# Exploring a minibinder against Bud site selection protein 6

The binder covers a helical surface of Bud site selection protein 6 from Mycena, where leucines, valines and other nonpolar residues lie among arginines, lysines and glutamines. It has 65 residues and meets this target with two helices and their connecting loop. All structures and binding effects described here are computed, not measured.

Target: MVSGEHPRPRQFHRPCFLSTMSSKQPRPGDVPTAVRNLLESTKQLPDALRRWGYGEASESDVSDVYVAVGTDFNTMVQAFAVHRIDLSDLHSVPNDLRAVLEQCLAEDPTPQVLASFMPDLRAVLVRLLRGLQARQDAWQRAKAAMGSGGSPGGHDYR

Starting binder: MKIFRFISEFMFFELYQERMADLLEKLFANDSEGKIKKIKELFDKMEKEFEKEYKKLIEKYKKEE

A model of the two together, with the target as the first chain:
Amino acid sequence: MVSGEHPRPRQFHRPCFLSTMSSKQPRPGDVPTAVRNLLESTKQLPDALRRWGYGEASESDVSDVYVAVGTDFNTMVQAFAVHRIDLSDLHSVPNDLRAVLEQCLAEDPTPQVLASFMPDLRAVLVRLLRGLQARQDAWQRAKAAMGSGGSPGGHDYR
Amino acid sequence: MKIFRFISEFMFFELYQERMADLLEKLFANDSEGKIKKIKELFDKMEKEFEKEYKKLIEKYKKEE
Repeated sequence: MVSGEHPRPRQFHRPCFLSTMSSKQPRPGDVPTAVRNLLESTKQLPDALRRWGYGEASESDVSDVYVAVGTDFNTMVQAFAVHRIDLSDLHSVPNDLRAVLEQCLAEDPTPQVLASFMPDLRAVLVRLLRGLQARQDAWQRAKAAMGSGGSPGGHDYR
Repeated sequence: MKIFRFISEFMFFELYQERMADLLEKLFANDSEGKIKKIKELFDKMEKEFEKEYKKLIEKYKKEE
């Protein structure tokens, strides 16, 4: 029985990679755009590694996606920092991703090698996603503080 | 190393990541308290459904050992 169900034909030549040609550099403190860009780049990473393990993509293809993730991660950290929102629990994410990828790519590109490293990659990505989810309340408070615009001078007579 | 387990876990994770990313993007982009509350409810529902499905996946392959 040949399982020809490679899901690949429906998702390849993703036109949304062309959106990286128009990638939006977020303005300082633009958390929504920075988060969106990071989420878009991180979605590409497991797929790129899977394609590498099946001989459909090169190490260079995986490395390019990792660089985009790292760039987007740093931009995201800076956007949150404008609002004094701390992401220190996620500080190791780029290094942890690199470590998994470097170890995986040092091996032969086979589905078996891919399968042995995918759980580690997945764990780092889940930690990133949940860490962002945990910052939603801080982001809403930061937005409310900006929108209230209450002048400290009008209240602050000390 | 069972190939079917890997394929199932990989597809499960890709779906999870795509749904998490979609909800997170909307969560940070929205200003309306009503929409944010609905998105948070969708997070909770999604996490419960994926936890339930992951348990089924684990039990399935436990029996095959």

Each mutant is made from and compared with the working design, meaning the best so far, initially the starting binder. Substitutions are always in the binder.

## Mutant 1

Q: What does the charge reversal E47R do in helix 2?

A: The modelled interaction gets much weaker. Binder E47 forms a salt bridge with target R130, so arginine probably replaces attraction with repulsion. The mutant cannot be placed reliably on the target.

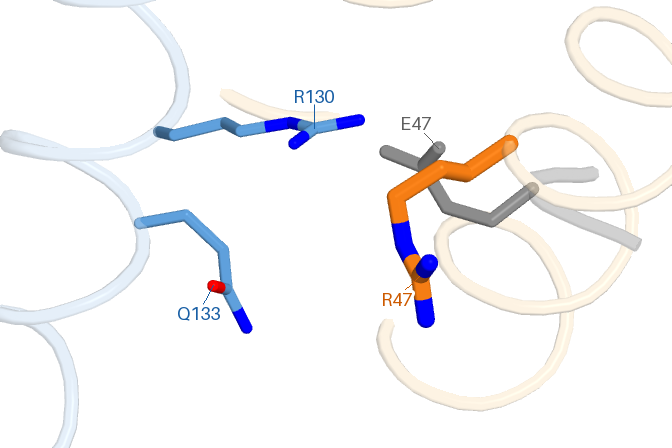
E47R beside target R130 and Q133, with the old side chain gray, the new one orange and target residues blue. The close-ups each come from a single predicted structure, whose polar contacts are dashed; the description keeps to bonds found in a majority of the models.

## Mutant 2

Q: How does E18L+L27Y+I36V fare?

A: Predicted binding weakens sharply, leaving no dependable pose. Beforehand, binder E18 grazes target K43, while L27 and I36 rest against target Q136 and Q140, respectively. Tyrosine might crowd its site and valine fall short, but their effects cannot be separated.

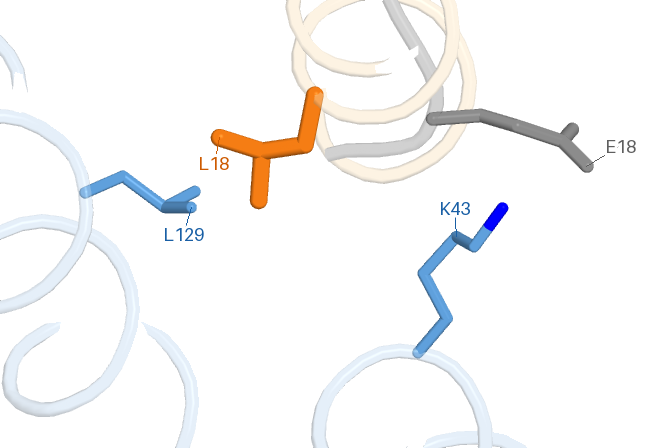
E18L, overlaid on the earlier pose, with target K43 and L129.

## Mutant 3

Q: What follows from F13V+L27V+F28N in helix 1?

A: A far weaker modelled interaction, with uncertain placement. Binder F13 originally lies against target R122, L125 and V126, and F28 fills a pocket including target V31, V35, F80, L132 and W139. Small, polar asparagine seems ill suited to that greasy pocket, though both valines also remove packing surface.

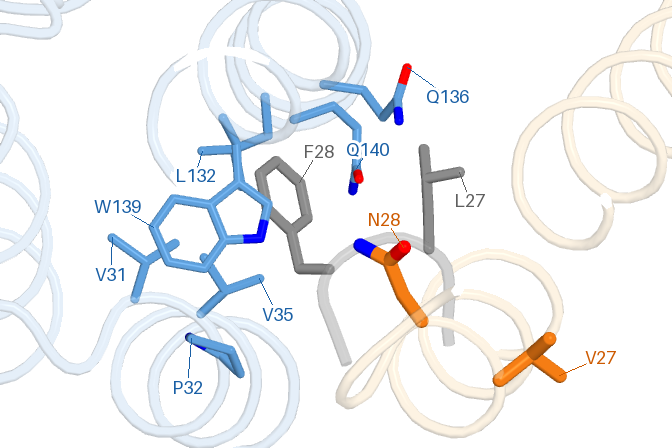
F28N and L27V, superimposed on the earlier pose, near target V31, V35, L132, Q136 and W139.

## Mutant 4

Q: What happens with Q17E+D44E+E51D+K52E?

A: The computed interaction weakens greatly. Binder Q17 hydrogen-bonds to the backbone of target T42 and touches K43. Glutamate instead pairs with target R122, which loses its salt bridge to binder E9. This rearrangement may be the cost, although the three helix 2 substitutions, which lack steady target contacts, could contribute.

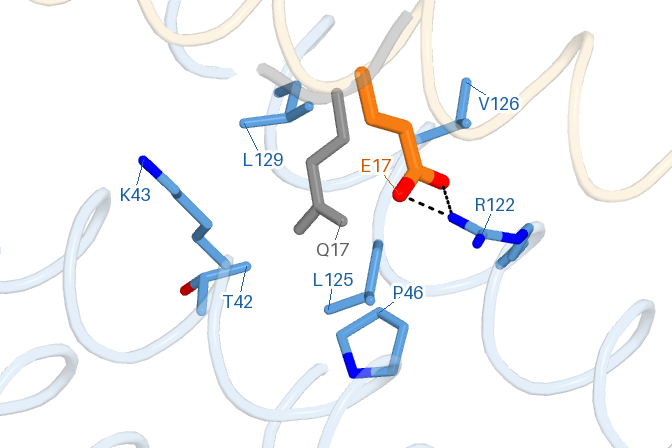
Q17E among target T42, K43 and R122.

## Mutant 5

Q: Does D31G in the loop change anything?

A: Yes, the modelled interaction gets weaker. Both aspartate and glycine only brush the target near K143. Farther away, contacts shift and binder E9 loses its salt bridge to target R122. A more flexible loop might reseat the helices, but local contacts do not explain the result.

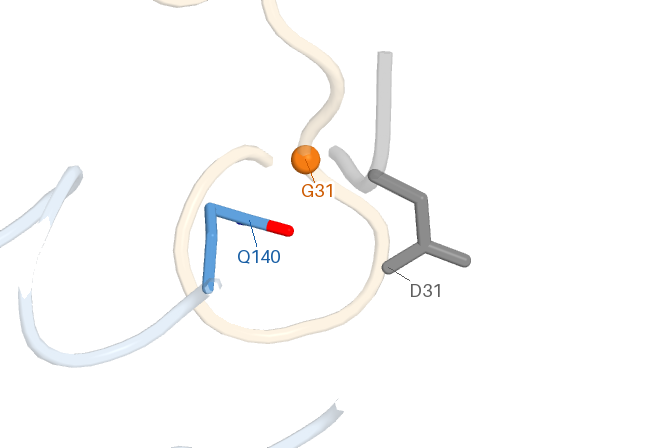
D31G near target Q140, with the old binder overlaid on the new pose.

## Mutant 6

Q: What about D31W at the same position?

A: Predicted binding is weaker here too. Tryptophan merely skims target Q140 and K143, while binder N30 loses its backbone hydrogen bond to K143. Since tiny and bulky replacements both do worse, aspartate's charge may be useful in this design.

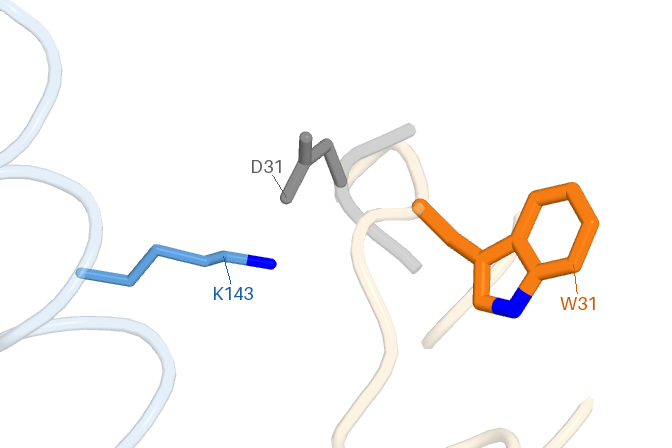
D31W beside target K143.

## Mutant 7

Q: What is the effect of F13L+L24F+D31N+K40E?

A: The modelled interaction becomes much weaker, and no reliable pose emerges. Binder K40 normally hydrogen-bonds to target Q136 and pairs with D137, which glutamate could repel. Binder L24 fits among target L39, L129, L132 and Q133, where a ring may be too large. No single substitution can be blamed.

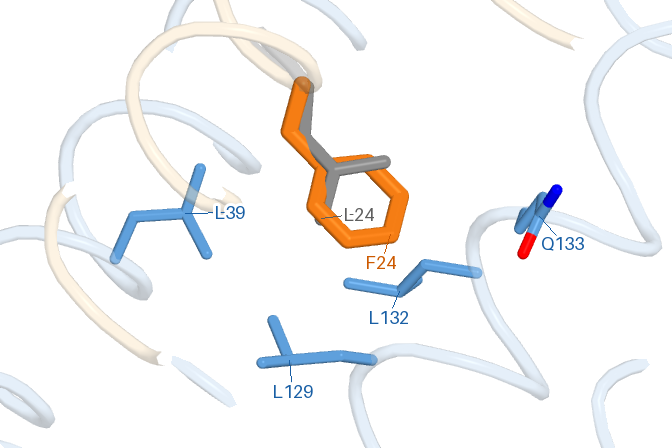
L24F amid target L39, L129, L132 and Q133.

## Mutant 8

Q: How do the aromatic exchanges F6W+Y16W+F28Y+F43Y turn out?

A: They leave the computed interaction far weaker and its geometry unresolved. Each enlarges a side chain and includes a polar group. The pocket around binder F28, lined by target V31, V35 and L132, may not accommodate a hydroxyl, though any of the four could be responsible.

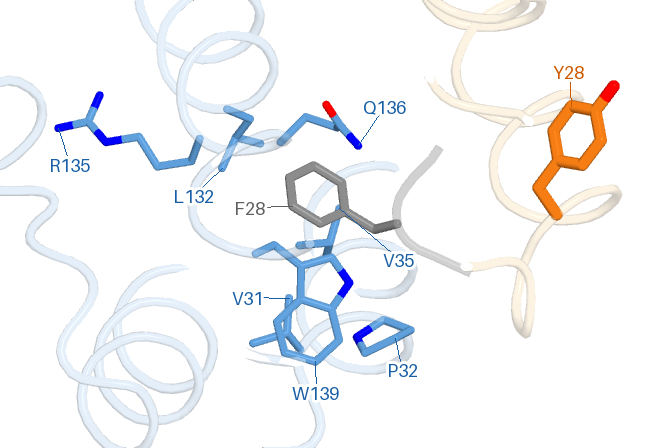
F28Y, laid over the earlier pose, with target V31, V35, L132 and W139.

## Mutant 9

Q: Where does F13H+Q17N+L24A+D31R lead?

A: To much weaker predicted binding, without a trustworthy pose. Alanine would remove most of binder L24's packing against the target leucines. Histidine is more polar than phenylalanine, and asparagine may not reach target T42. Several losses plausibly add up.

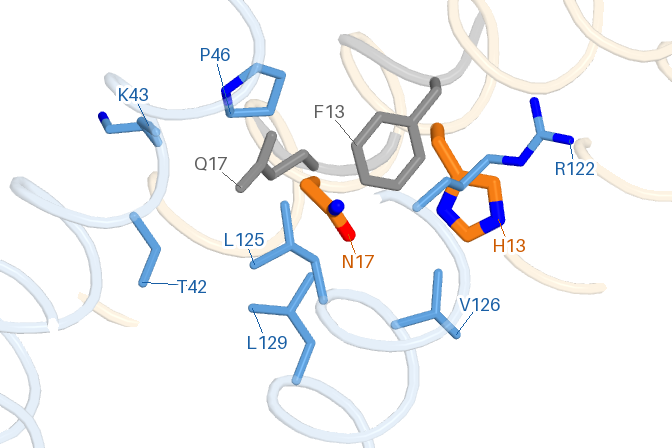
Q17N and F13H, placed on the earlier pose, near target T42, K43, R122 and L125.

## Mutant 10

Q: What does I7A+E9L+E25I+I39L do?

A: The modelled interaction gets stronger, and this becomes the working design. Binder position 9 trades a salt bridge with target R122 for packing against M118. Position 25 gives up its salt bridge to target R36 but still touches it and adds L39. Binder F13 also gains nonpolar neighbors, while positions 7 and 39 have no steady target contact. Broader hydrophobic burial may outweigh the lost charge pairs.

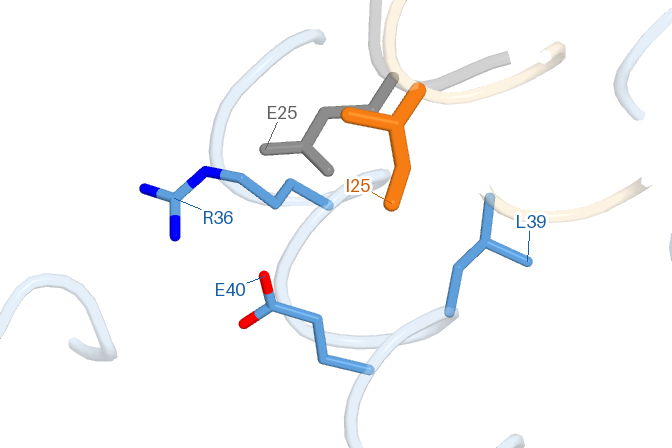
E25I alongside target R36, L39 and E40.

## Mutant 11

Q: How does F10I alone affect the design?

A: It strengthens the modelled interaction and is carried forward. The helix 1 phenylalanine touches target P46, R50 and M118; isoleucine leaves P46, keeps the others and adds P111 and L114. Binder Q17 also gains a hydrogen bond to target T42, though some contacts elsewhere disappear. The compact, branched side chain may let the helix settle better.

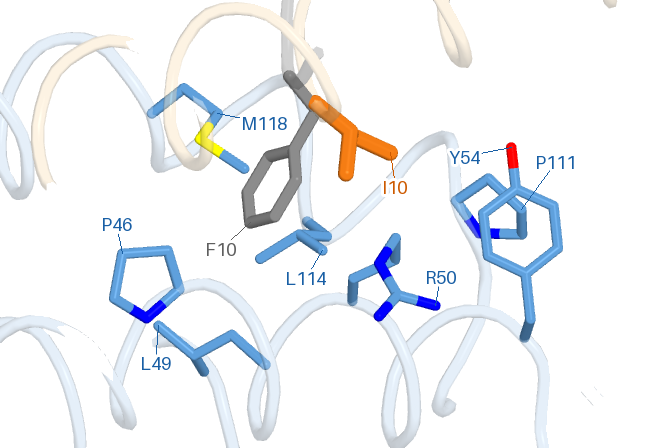
F10I with target P46, R50, P111, L114 and M118.

## Mutant 12

Q: What comes of F6I+F13L+Q17I?

A: Predicted binding grows stronger, so all three join the working design. Binder I6 adds target P111, and L13 keeps the ring's partners except target L125. Binder I17 loses a hydrogen bond but still lies against target T42, K43, P46 and L125. Aliphatic side chains appear to suit this stretch together. F13L also occurs in mutant 7, showing that a group's outcome need not apply to each member.

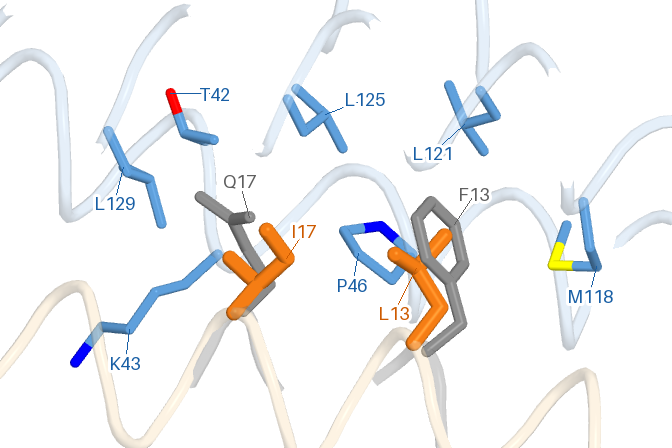
F13L and Q17I near target T42, K43, P46, M118 and L125.

## Mutant 13

Q: What does D31G do in this new background?

A: The modelled interaction is essentially unchanged, and the working design keeps D31. Glycine removes the salt bridge that aspartate now makes with target K143. The contacts do not explain why this is tolerated, but the contrast with mutant 5 suggests that the surrounding sequence matters.

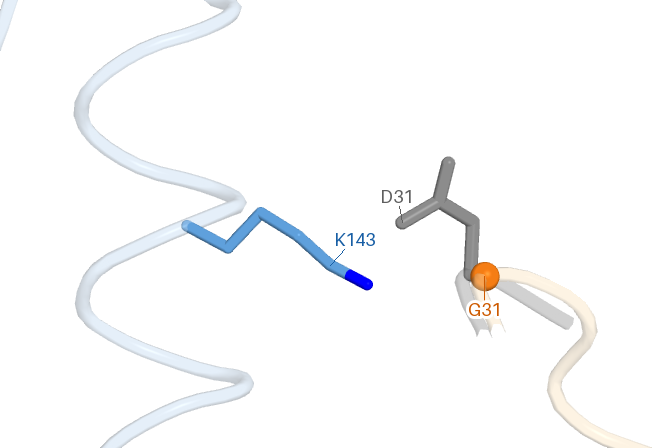
D31G next to target K143.

## Mutant 14

Q: How does L13F+D31G+K40D+Y61E compare?

A: Computed binding is far weaker. Binder F13 keeps leucine's partners, but D40 loses lysine's bonds to target Q136 and D137, and E61 loses tyrosine's contact with target A115. With D31G about neutral alone, the two helix 2 acids are plausible causes, though neither is isolated.

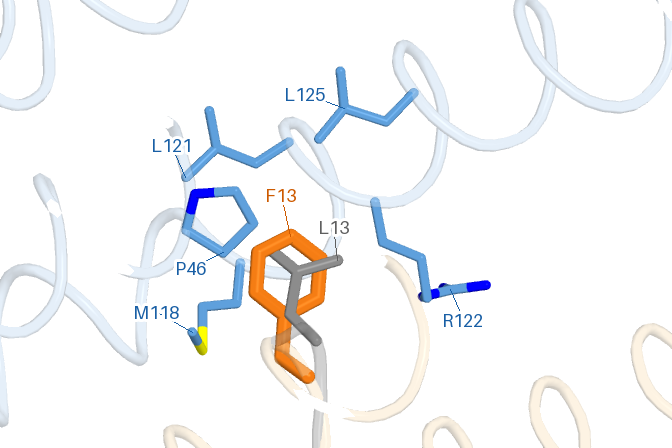
L13F among target P46, M118, L121 and R122.

## Mutant 15

Q: What results from L9F+L13F+I36K?

A: The modelled interaction weakens. Both rings retain the leucines' target partners, and binder K36 even adds a hydrogen bond to target Q140. However, binder I6 and I10 lose target A115, hinting that extra bulk displaces this end of helix 1.

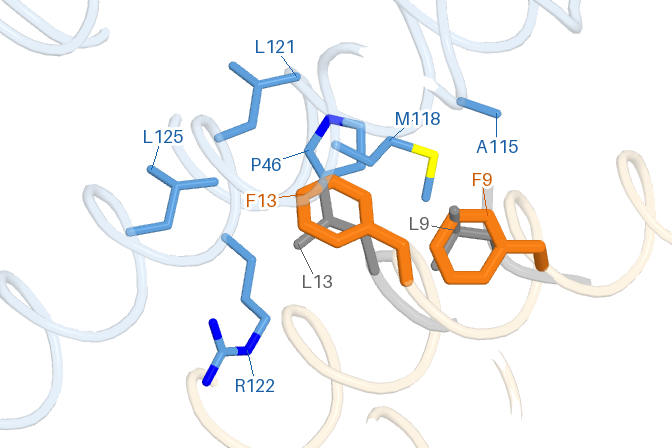
L13F and L9F with target P46, A115, M118 and L121.

## Mutant 16

Q: What happens with L9F+E18Q+L24Y+Y61R?

A: A large drop in predicted strength follows. Binder Y24 adds hydrogen bonds to target Q133 and the L129 backbone, but binder L13 loses target P46 and L121. Binder R61 only grazes target A115, where tyrosine packed. The larger rings may disturb the fit more than the new bonds repay.

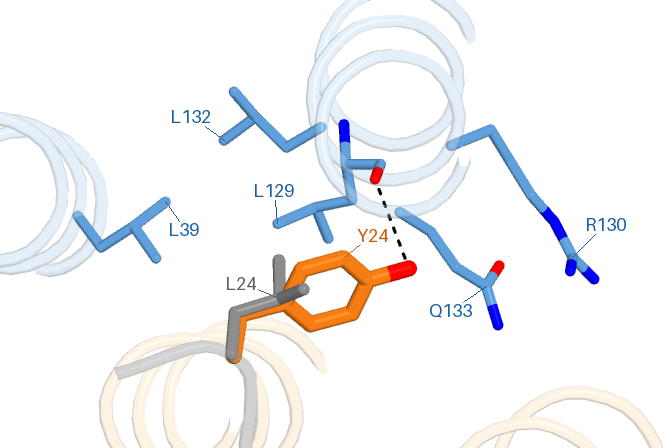
L24Y surrounded by target L39, L129, L132 and Q133.

## What this target wants

The best design overall is mutant 12, which also carries the substitutions of mutants 10 and 11. Its modelled interaction is far stronger than the starting binder's, and its interface is confidently predicted.

Final binder: MKIFRIASLIMFLELYIERMADLLIKLFANDSEGKIKKLKELFDKMEKEFEKEYKKLIEKYKKEE

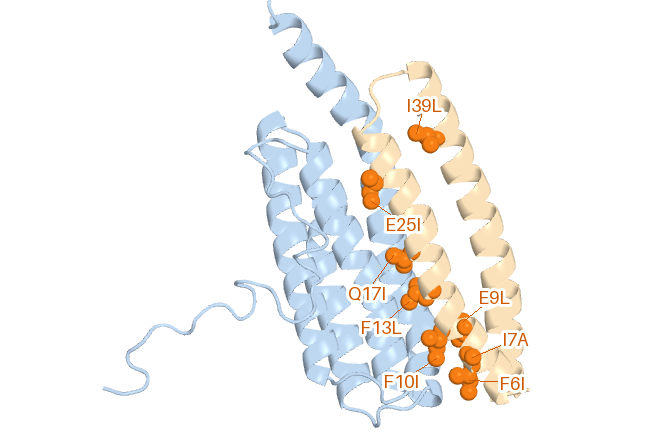
The final complex, with the target pale blue, the binder pale orange and side chains differing from the start as orange spheres.

The predictions favor an aliphatic face on helix 1. Binder I6, L9, I10 and L13 cover the target patch around P111, A115 and M118, while binder I17, L24 and I25 extend the strip past target L125 and L39. Only I10's benefit is isolated. Binder F28 supplies a nonpolar ring for the pocket by target V35 and W139.

Around this core, the predictions favor complementary charges: binder K40 by target D137, E47 by target R130 and, less critically, D31 by target K143. They disfavor reversing the charge at binder position 47 and, judging from combined substitutions, an acid at 40, rings at 9 or 24, a return to phenylalanine at 13, and polar groups at 28.